Target, a DUF6916 family protein from Longimicrobium sp.: MPRLGAEPGTYDDFTIDRFLPRVGEVFHVVGEASEPIAILLSEITRLASDDSPIRTRMPFSLVFHAPPGVRLEQQIYRVENPEMEPFDCFLVPIGPDPFGMRFEAVYT

Starting nanobody, numbered sequentially along the chain: QVQLVESGGGLVQAEGSLRLSCLVSGDIPDFSALGWYRQAPGKQREFVARIFFIDKTLYADSVRGRFTISKDNSKKTLYLQMGSLQPEDTAVYYCRLQETRIYWGQGTQVTVSS

Co-folded model of the target and the binder:
């Protein structure tokens, strides 16, 4: 995953604690269509239980759901939520489920 | 153009129950988040409960096991069933809808007396 650190809301500054209160909230992908694309933060997963020192953060992943038919290719998108500053987020499509399209963002 | 109207608040004795309703007027976007917040006198507004998808719910620790959030999409109504009420639950309760913007209702007062 490319590093996002040179953009506003730098990738290296995000921790799992920034996102935990946002579970079940809507985020928006902006700048891709005439209207923002709604994506709902449905799940956060801790990716490690390691005992070694982690200089930057506990690694984690976010799963977002979008309405059926939403197509976002694997790339960096500008994302907004009312409780956070806008940020750039690398989203990877991981296939649909019964509730819609799914996308993953990984922070390591 | 979305409006939220809470109802069901009132005065209740400790250990009592109330059911709050929030009627959503206007079109609810397919992907939106519905929830309840509360503000006690002199305190900041705090999260109470949120519902997303059909049956996913999240609760503040202070209300888990006592409060139940639910919704009825056909009636465009969000509910908060409050049980085992205590004086510290006294607050104005607000319905919140979040999509591109955040919408708040006007609030409904819940007062729990000892």
């Amino acid at each position: 995953m490319p590093r996002l650190g040179a953009e506003p809301g730098t990738y290296d500054d995000f921790t799992i604690d920034r996102f935990l209160p946002r579970v079940g909230e809507v985020f928006h992908v902006v700048g891709e269509a005439s209207e923002p694309i709604a994506i709902l933060l449905s799940e956060i997963t801790r990716l490690a239980s390691d005992d070694s020192p982690i200089r930057t953060r506990m690694p984690f992943s976010l799963v977002f759901h979008a309405p059926p038919g939403v197509r976002l290719e694997q790339q960096i998108y500008r994302v907004e939520n009312p409780e956070m500053e806008p940020f750039d987020c690398f989203l990877v499509p991981i296939g649909p489920d019964p509730f819609g399209m799914r996308f993953e963002a990984v922070y390591t | 153009q979305v409006q939220l109207v809470e109802s069901g608040g009132g005065l209740v004795q400790a250990e009592g129950s109330l059911r709050l309703s929030c009627l959503v007027s206007g079109d609810i976007p397919d992907f939106s988040a519905l929830g309840w917040y509360r503000q006690a006198p002199g305190k900041q507004r705090e999260f109470v409960a949120r519902i997303f998808f059909i049956d996913k719910t999240l609760y503040a620790d202070s209300v888990r096991g006592r409060f139940t959030i639910s919704k009825d999409n056909s009636k465009k109504t969000l509910y908060l069933q409050m049980g085992s009420l205590q004086p510290e639950d006294t607050a104005v309760y607000y319905c919140r809808l979040q999509e591109t913007r955040i919408y708040w209702g006007q609030g409904t007062q819940v007062t729990v007396s000892s």

All structures and effects on binding described here are computed, and none has been measured.

## Trial 1

Relative to the starting design, p.Phe52Leu/p.Phe53Leu/p.Arg96Ser/p.Ile102Asp is a much poorer predicted binder. Originally, the CDR2 phenylalanines together cover target Gly24, Leu40, Ser42, His65 and Phe99. In CDR3, Arg96 forms salt bridges with target Glu25 and Glu83, and Ile102 rests on target Pro82. The variant cannot be placed reliably, perhaps because it gives up both nonpolar surface and charge pairing.

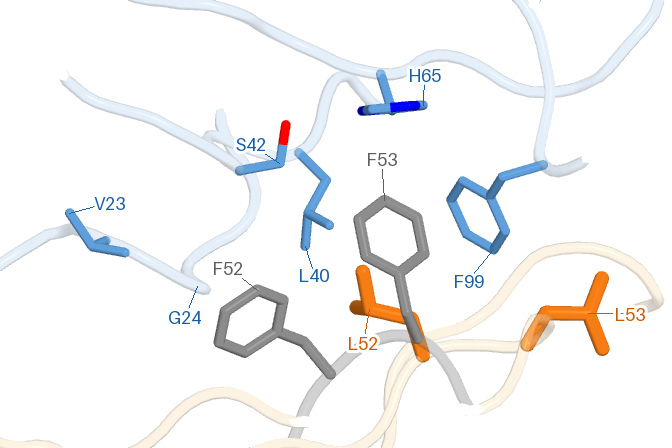
p.Phe52Leu/p.Phe53Leu near target Gly24, Leu40, His65 and Phe99, with old side chains gray, new ones orange and target residues blue. Here and below, any dashes link polar atoms that lie close in one sampled model; the text follows the consensus of the predictions, so the two can differ.

## Trial 2

The combination p.Arg50Asn/p.Phe52Ile/p.Phe53Leu/p.Glu99Asp is predicted to weaken binding. In CDR2, Arg50 pairs with target Glu25 and hydrogen-bonds to the target Val23 backbone, whereas the shorter, neutral Asn50 bonds only to the target Gly24 backbone. Ile52 keeps target Leu40, but Leu53 only grazes the surface, and Asp99 remains peripheral. Binder Arg96 also loses target Glu83, so both packing and charge pairing appear to suffer.

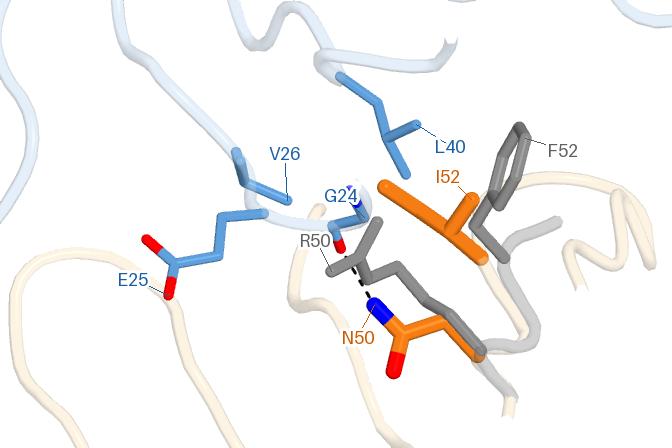
p.Arg50Asn/p.Phe52Ile near target Gly24, Glu25, Val26 and Leu40, with the old binder superposed on the new pose.

## Trial 3

p.Arg50Gln/p.Phe52Arg is computed to be strongly unfavorable, and no dependable binding mode emerges. Glutamine cannot reproduce the salt bridge from binder Arg50 to target Glu25. The new arginine probably fails to compensate because it replaces a ring lying against target Gly24 and Leu40, neither of which offers a counter-charge.

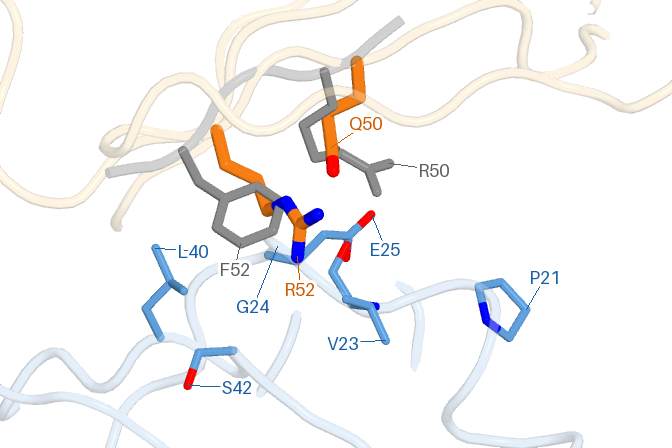
p.Arg50Gln/p.Phe52Arg beside target Val23, Gly24, Glu25 and Leu40.

## Trial 4

With p.Ser32Gln/p.Arg50Ser, the nanobody is a much poorer predicted binder. Position 32 in CDR1 makes little contact in either form, but Ser50 merely brushes target Gly24, without the arginine's salt bridge or hydrogen bond. The pose shifts: binder Phe31 and Phe53 leave target His65, and Lys56 moves against it. This suggests that Arg50 helps hold the nanobody in register.

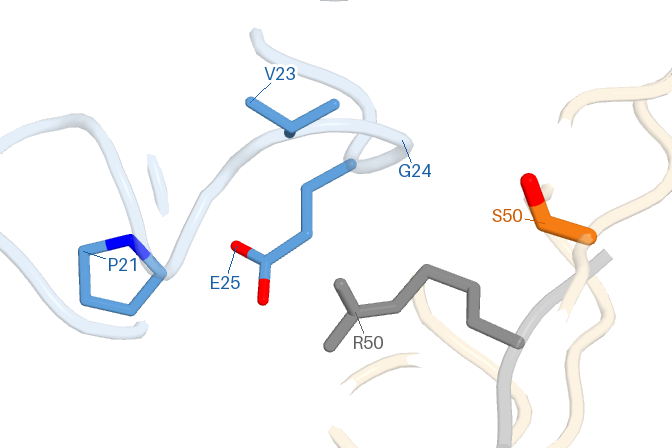
p.Arg50Ser beside target Pro21, Val23, Gly24 and Glu25.

## Trial 5

The pair p.Phe31Trp/p.Phe52Arg is predicted to weaken binding greatly. In CDR1, Trp31 keeps the phenylalanine's contacts with target His65, Ala66 and Pro67 and extends to Ala38 and Leu40. Arg52 adds a hydrogen bond to the target Leu41 backbone. However, binder Phe53 loses target His65 and Phe99, and binder Arg96 approaches the like-charged target Arg22. These costs may outweigh the local gains.

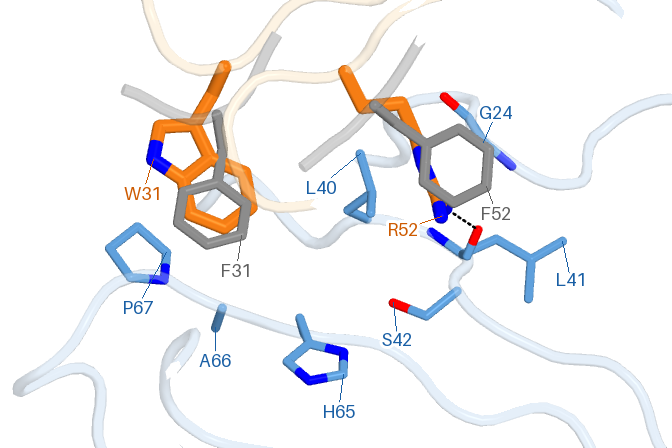
p.Phe31Trp/p.Phe52Arg near target Leu40, Leu41, His65, Ala66 and Pro67.

## Trial 6

p.Ser32Ala/p.Arg96His is computed to be unfavorable. Neither new residue holds a persistent contact. Ser32 had only skimmed the target, so the likelier cause is the loss of the Arg96 salt bridges to target Glu25 and Glu83. Histidine is shorter than arginine and mostly uncharged at neutral pH.

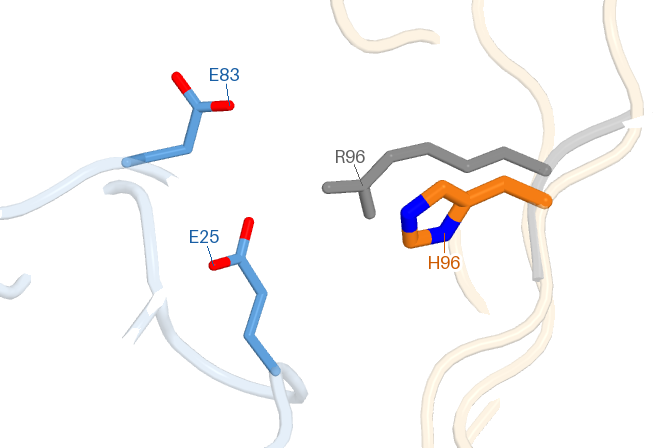
p.Arg96His with target Glu25 and Glu83.

## Trial 7

A much poorer predicted binder results from p.Phe31Met/p.Phe52Leu/p.Arg96Lys/p.Gln98Pro. Its placement is uncertain, so new contacts cannot be assigned. In the starting design, Gln98 of CDR3 hydrogen-bonds to the backbone of target Val26, a strand residue. Proline restricts the loop and has no amide hydrogen, which could disrupt this arrangement, although the other substitutions may contribute.

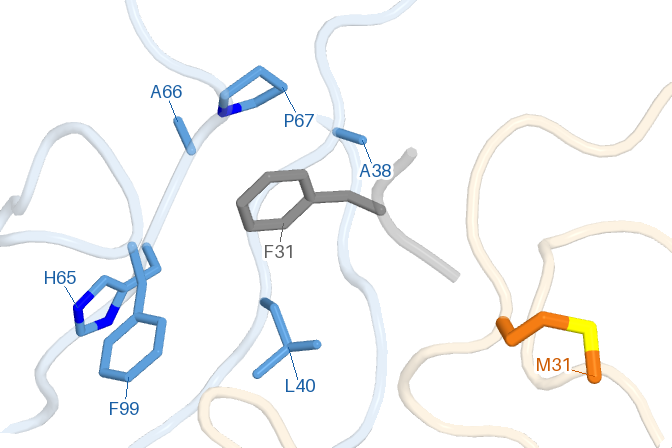
p.Phe31Met near target His65, Ala66 and Pro67, with the variant superposed on the earlier design's pose.

## Trial 8

p.Ala33Ser/p.Phe53Leu is predicted to strengthen binding and becomes the current lead. Ala33 in CDR1 had only glancing contacts, whereas Ser33 hydrogen-bonds to the target Gly24 backbone. Leu53 loses target Ser42 but retains Leu40, His65 and Phe99. Binder Lys56, Leu58 and Gln98 gain packing on target Phe99, Val23 and Glu25, respectively. A small hydroxyl group plausibly suits the exposed backbone at a glycine, though its effect is not isolated.

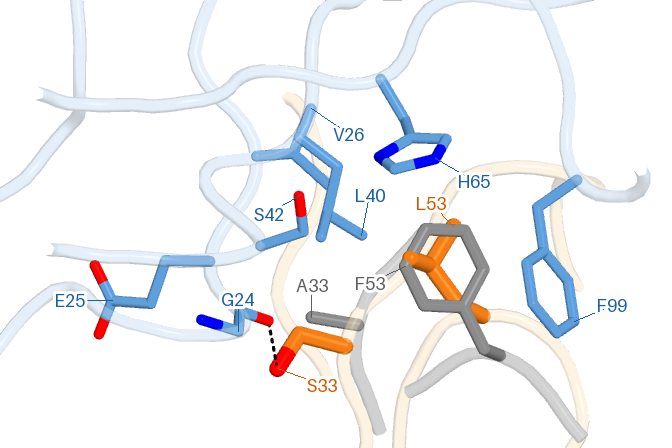
p.Ala33Ser/p.Phe53Leu near target Gly24, Leu40, His65 and Phe99.

## Trial 9

Against the current lead, p.Phe31Leu/p.Phe52Leu/p.Leu53Phe/p.Gln98Asp is a better predicted binder, and all four substitutions are carried forward. Leu31 gives up target Leu40 but keeps His65, Ala66 and Pro67. Leu52 also leaves target Leu40, lying against Val23, Gly24 and Ser42, while the restored Phe53 regains target Ser42. Asp98 preserves the glutamine's contacts.

Elsewhere, binder Tyr37 gains a hydrogen bond to target Glu25 and Phe47 meets target Pro21, while Lys56 loses target Phe99. The smaller leucines may let the surfaces settle together. Leu52 also appeared in trials 1 and 7, where the accompanying substitutions may account for the different outcome.

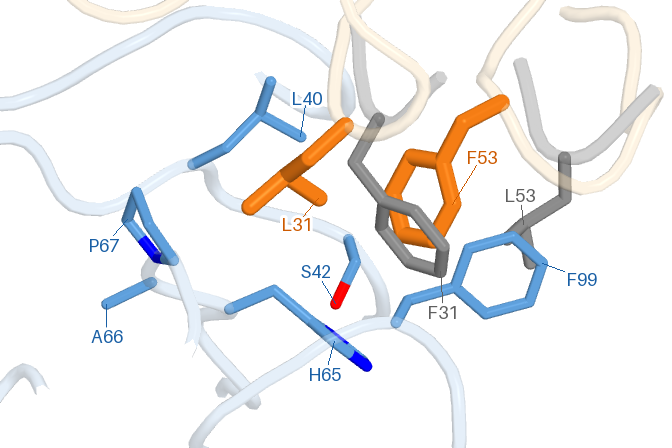
p.Phe31Leu/p.Leu53Phe near target Leu40, His65, Pro67 and Phe99, with the old binder superposed on the new pose.

## Trial 10

p.Leu52Gly/p.Phe53Tyr is computed to be highly unfavorable, leaving the complex poorly defined. Glycine removes the side chain covering target Val23, Gly24 and Ser42 and makes CDR2 more flexible. Tyrosine adds a hydroxyl that may be hard to accommodate among target Leu40, His65 and Phe99. Either could be responsible.

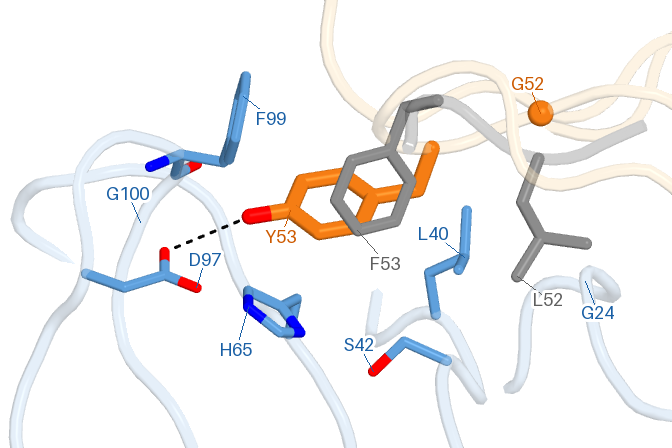
p.Leu52Gly/p.Phe53Tyr near target Gly24, Leu40, Ser42, His65 and Phe99.

## Trial 11

Introducing p.Ser33Val/p.Asp98Ser is predicted to weaken binding sharply, and the variant has no well-supported position on the target. Valine replaces the hydroxyl of Ser33 with branched, nonpolar bulk that may crowd target Gly24. Serine at position 98 offers less surface than aspartate for packing on target Glu25 and Val26.

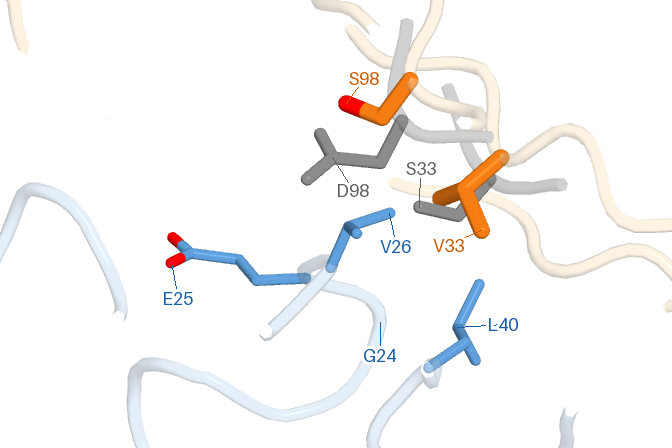
p.Ser33Val/p.Asp98Ser beside target Gly24, Glu25 and Val26.

## Trial 12

The variant p.Leu31Gln/p.Ile54Phe is a poorer predicted binder than the current lead. Gln31 loses target His65 but hydrogen-bonds to the target Phe99 backbone. In CDR2, Phe54 keeps the isoleucine's contact with target Phe99 and adds Ser42. Meanwhile, binder Phe47 and Arg50 disengage from target Pro21, and Arg50 loses its packing on target Glu25. The new contacts may not repay the burial of a polar amide, but the cause is unresolved.

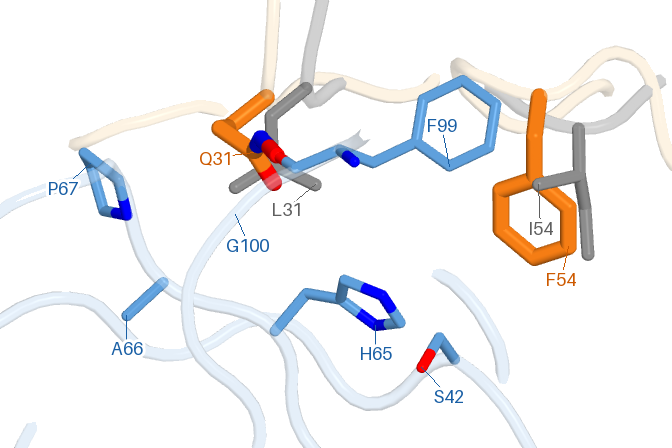
p.Leu31Gln/p.Ile54Phe near target Ser42, His65, Ala66, Pro67 and Phe99.

## Trial 13

p.Leu31Phe/p.Leu52Asn/p.Arg96Asn/p.Asp98Tyr is computed to be very unfavorable and yields no trustworthy geometry. Phe31 was accommodated in earlier leads, making the other substitutions likelier causes. Asn52 makes a packing position polar, Asn96 removes the charge paired with target Glu25, and Tyr98 adds a large ring where aspartate lay against target Glu25 and Val26.

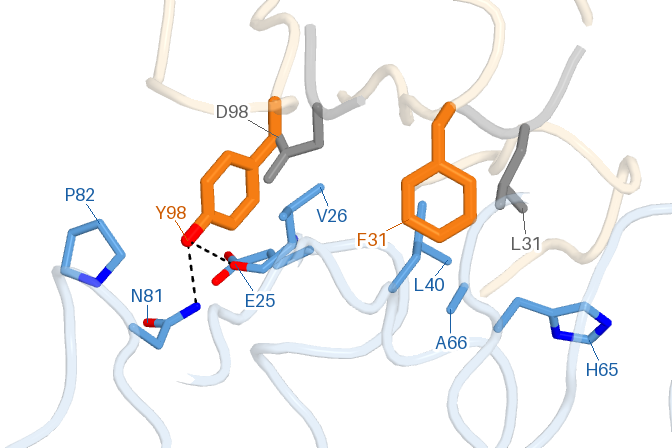
p.Leu31Phe/p.Asp98Tyr near target Glu25, Val26, His65 and Ala66.

## Trial 14

Together, p.Ser33Gly/p.Arg50Lys/p.Leu52Ile/p.Phe53Gly give a far poorer predicted binder whose orientation is unresolved. The glycines remove the hydroxyl facing target Gly24 and the ring spanning target Leu40, Ser42, His65 and Phe99. Lysine keeps the charge of Arg50 but lacks its branched guanidinium group, so it may not bond to the target Pro21 and Val23 backbones while pairing with Glu25.

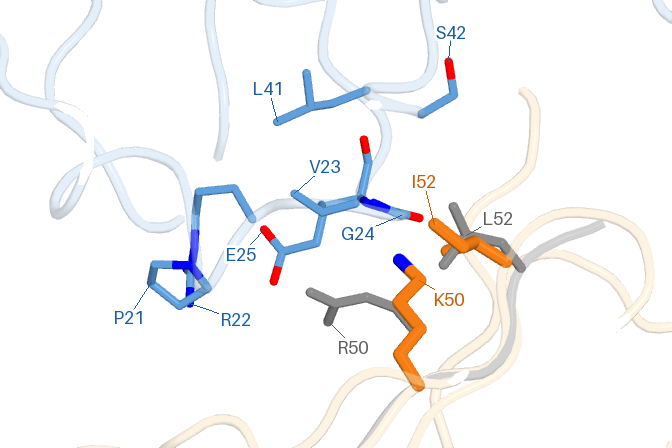
p.Arg50Lys/p.Leu52Ile near target Pro21, Val23, Gly24, Glu25 and Ser42, with the variant superposed on the earlier design's pose.

## Trial 15

p.Arg50Met/p.Ile54Trp is predicted to weaken binding substantially, with no credible docking arrangement. Methionine is long, but supplies neither the charge for target Glu25 nor the side-chain donors for nearby backbone carbonyls. Tryptophan may also be too large where Ile54 meets target Phe99.

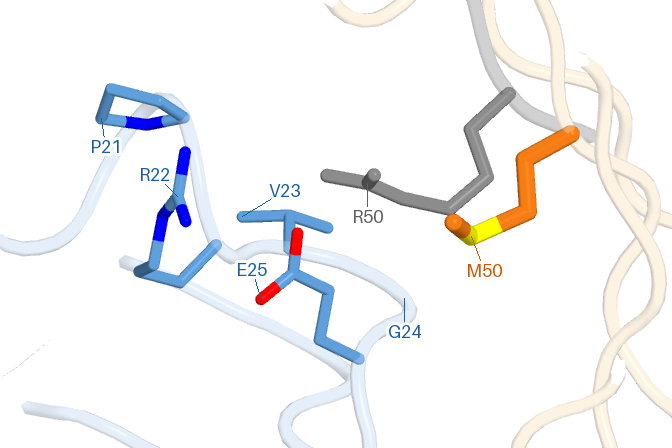
p.Arg50Met beside target Pro21, Val23, Gly24 and Glu25.

## Trial 16

The set p.Arg50Leu/p.Phe53Tyr/p.Asp98Tyr/p.Thr100Ala is computed to be strongly unfavorable, and its contacts cannot be established. Leu50 again removes the salt bridge to target Glu25, and both tyrosines add bulk at occupied sites. In CDR3, Thr100 packs against target Ala38 and bonds through its own backbone to target His28. Alanine could in principle keep that bond, so it seems a less likely cause.

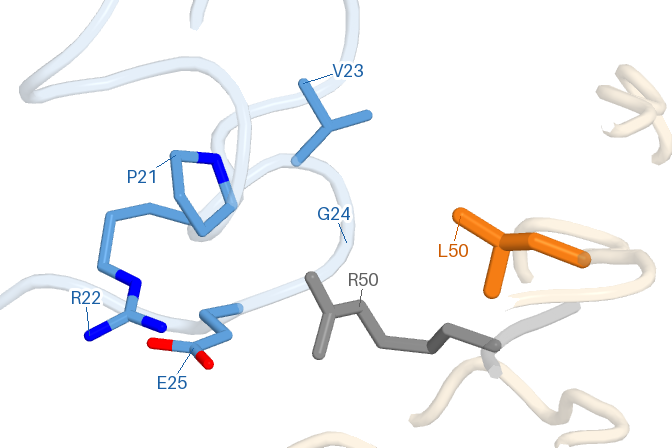
p.Arg50Leu beside target Pro21, Val23, Gly24 and Glu25.

## Trial 17

p.Glu99Gln/p.Thr100Asp is computed to be favorable and becomes the current lead. Binder Gln99, like the glutamate before it, only skims target Val26 and Ala38. Asp100 keeps the backbone hydrogen bond to target His28 but no longer packs on Ala38. Binder Tyr37 loses its bond to target Glu25, and Phe47 and Arg50 lose target Pro21. The contacts do not explain the improvement.

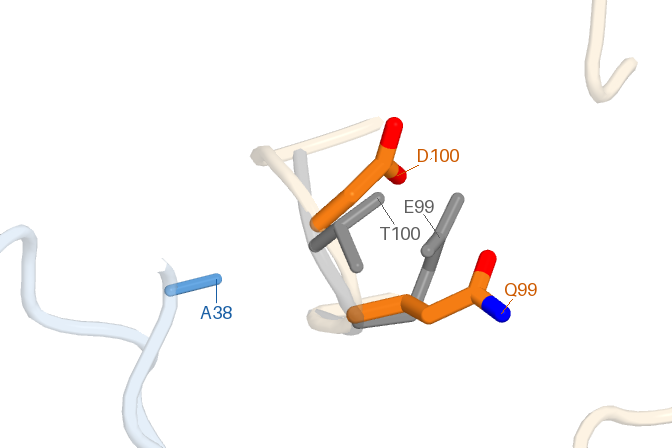
p.Glu99Gln/p.Thr100Asp near target Ala38.

## Trial 18

Compared with the current lead, p.Arg96Glu/p.Ile102Tyr is a much poorer predicted binder and cannot be positioned with confidence. Charge reversal at position 96 probably turns the salt bridge with target Glu25 into repulsion. Tyrosine may also fit poorly where Ile102 lies against target Val26 and Pro82.

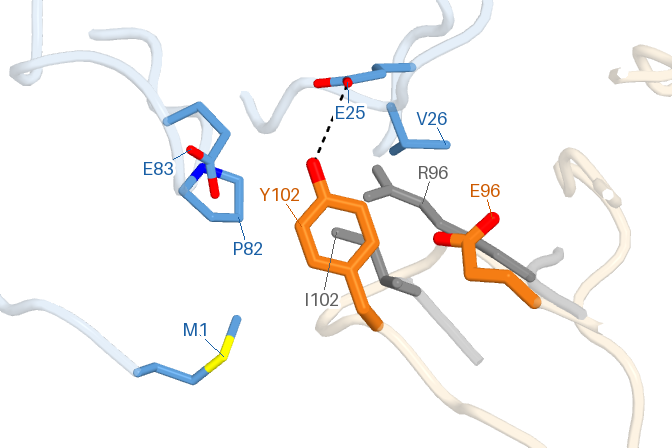
p.Arg96Glu/p.Ile102Tyr near target Glu25, Val26, Pro82 and Glu83.

## Final design and target preferences

The best design is that of trial 17, a far better predicted binder than the start, with a confidently modelled interface. Its net changes are p.Phe31Leu/p.Ala33Ser/p.Phe52Leu/p.Gln98Asp/p.Glu99Gln/p.Thr100Asp.

Final sequence: QVQLVESGGGLVQAEGSLRLSCLVSGDIPDLSSLGWYRQAPGKQREFVARILFIDKTLYADSVRGRFTISKDNSKKTLYLQMGSLQPEDTAVYYCRLDQDRIYWGQGTQVTVSS

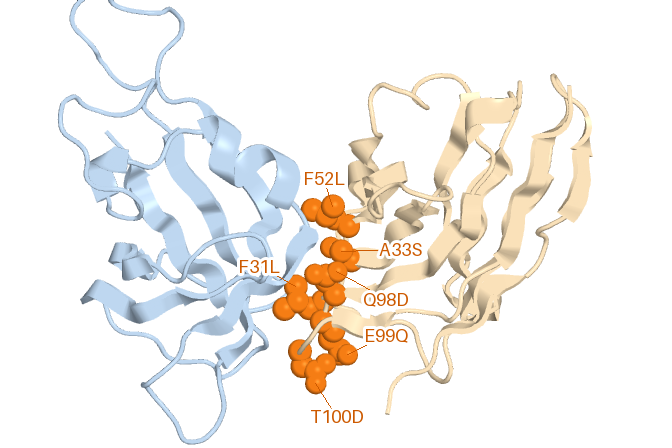
The final complex, with the target pale blue, the binder pale orange and side chains that differ from the start as orange spheres.

The predictions favor arginine at binder positions 50 and 96, both paired with target Glu25. Every variant replacing either is a poorer predicted binder, even with lysine, although each also carries other substitutions. Around these arginines, the favored design follows the target's backbone: Ser33 bonds to Gly24, Arg50 to Val23 and Asp98 to Val26, while the main chain of Asp100 bonds to target His28.

Nonpolar side chains are favored over the rest of the site. Binder Phe53 spans target Leu40, Ser42, His65 and Phe99, with leucine tolerated there in one background. Leu31 covers target His65 to Pro67, and Leu52 covers target Gly24 and Ser42. Ile54, Leu58 and Ile102 meet target Phe99, Val23 and the Val26/Pro82 surface, respectively.

The predictions argue against glycine at positions 52 and 53, polar or charged residues at 52, and larger aromatic residues at 31, 53, 54, 98 and 102, with the caveat that all were tested in combinations. They favor moderately sized side chains that preserve the salt bridges and overall fit over larger ones that add local contacts.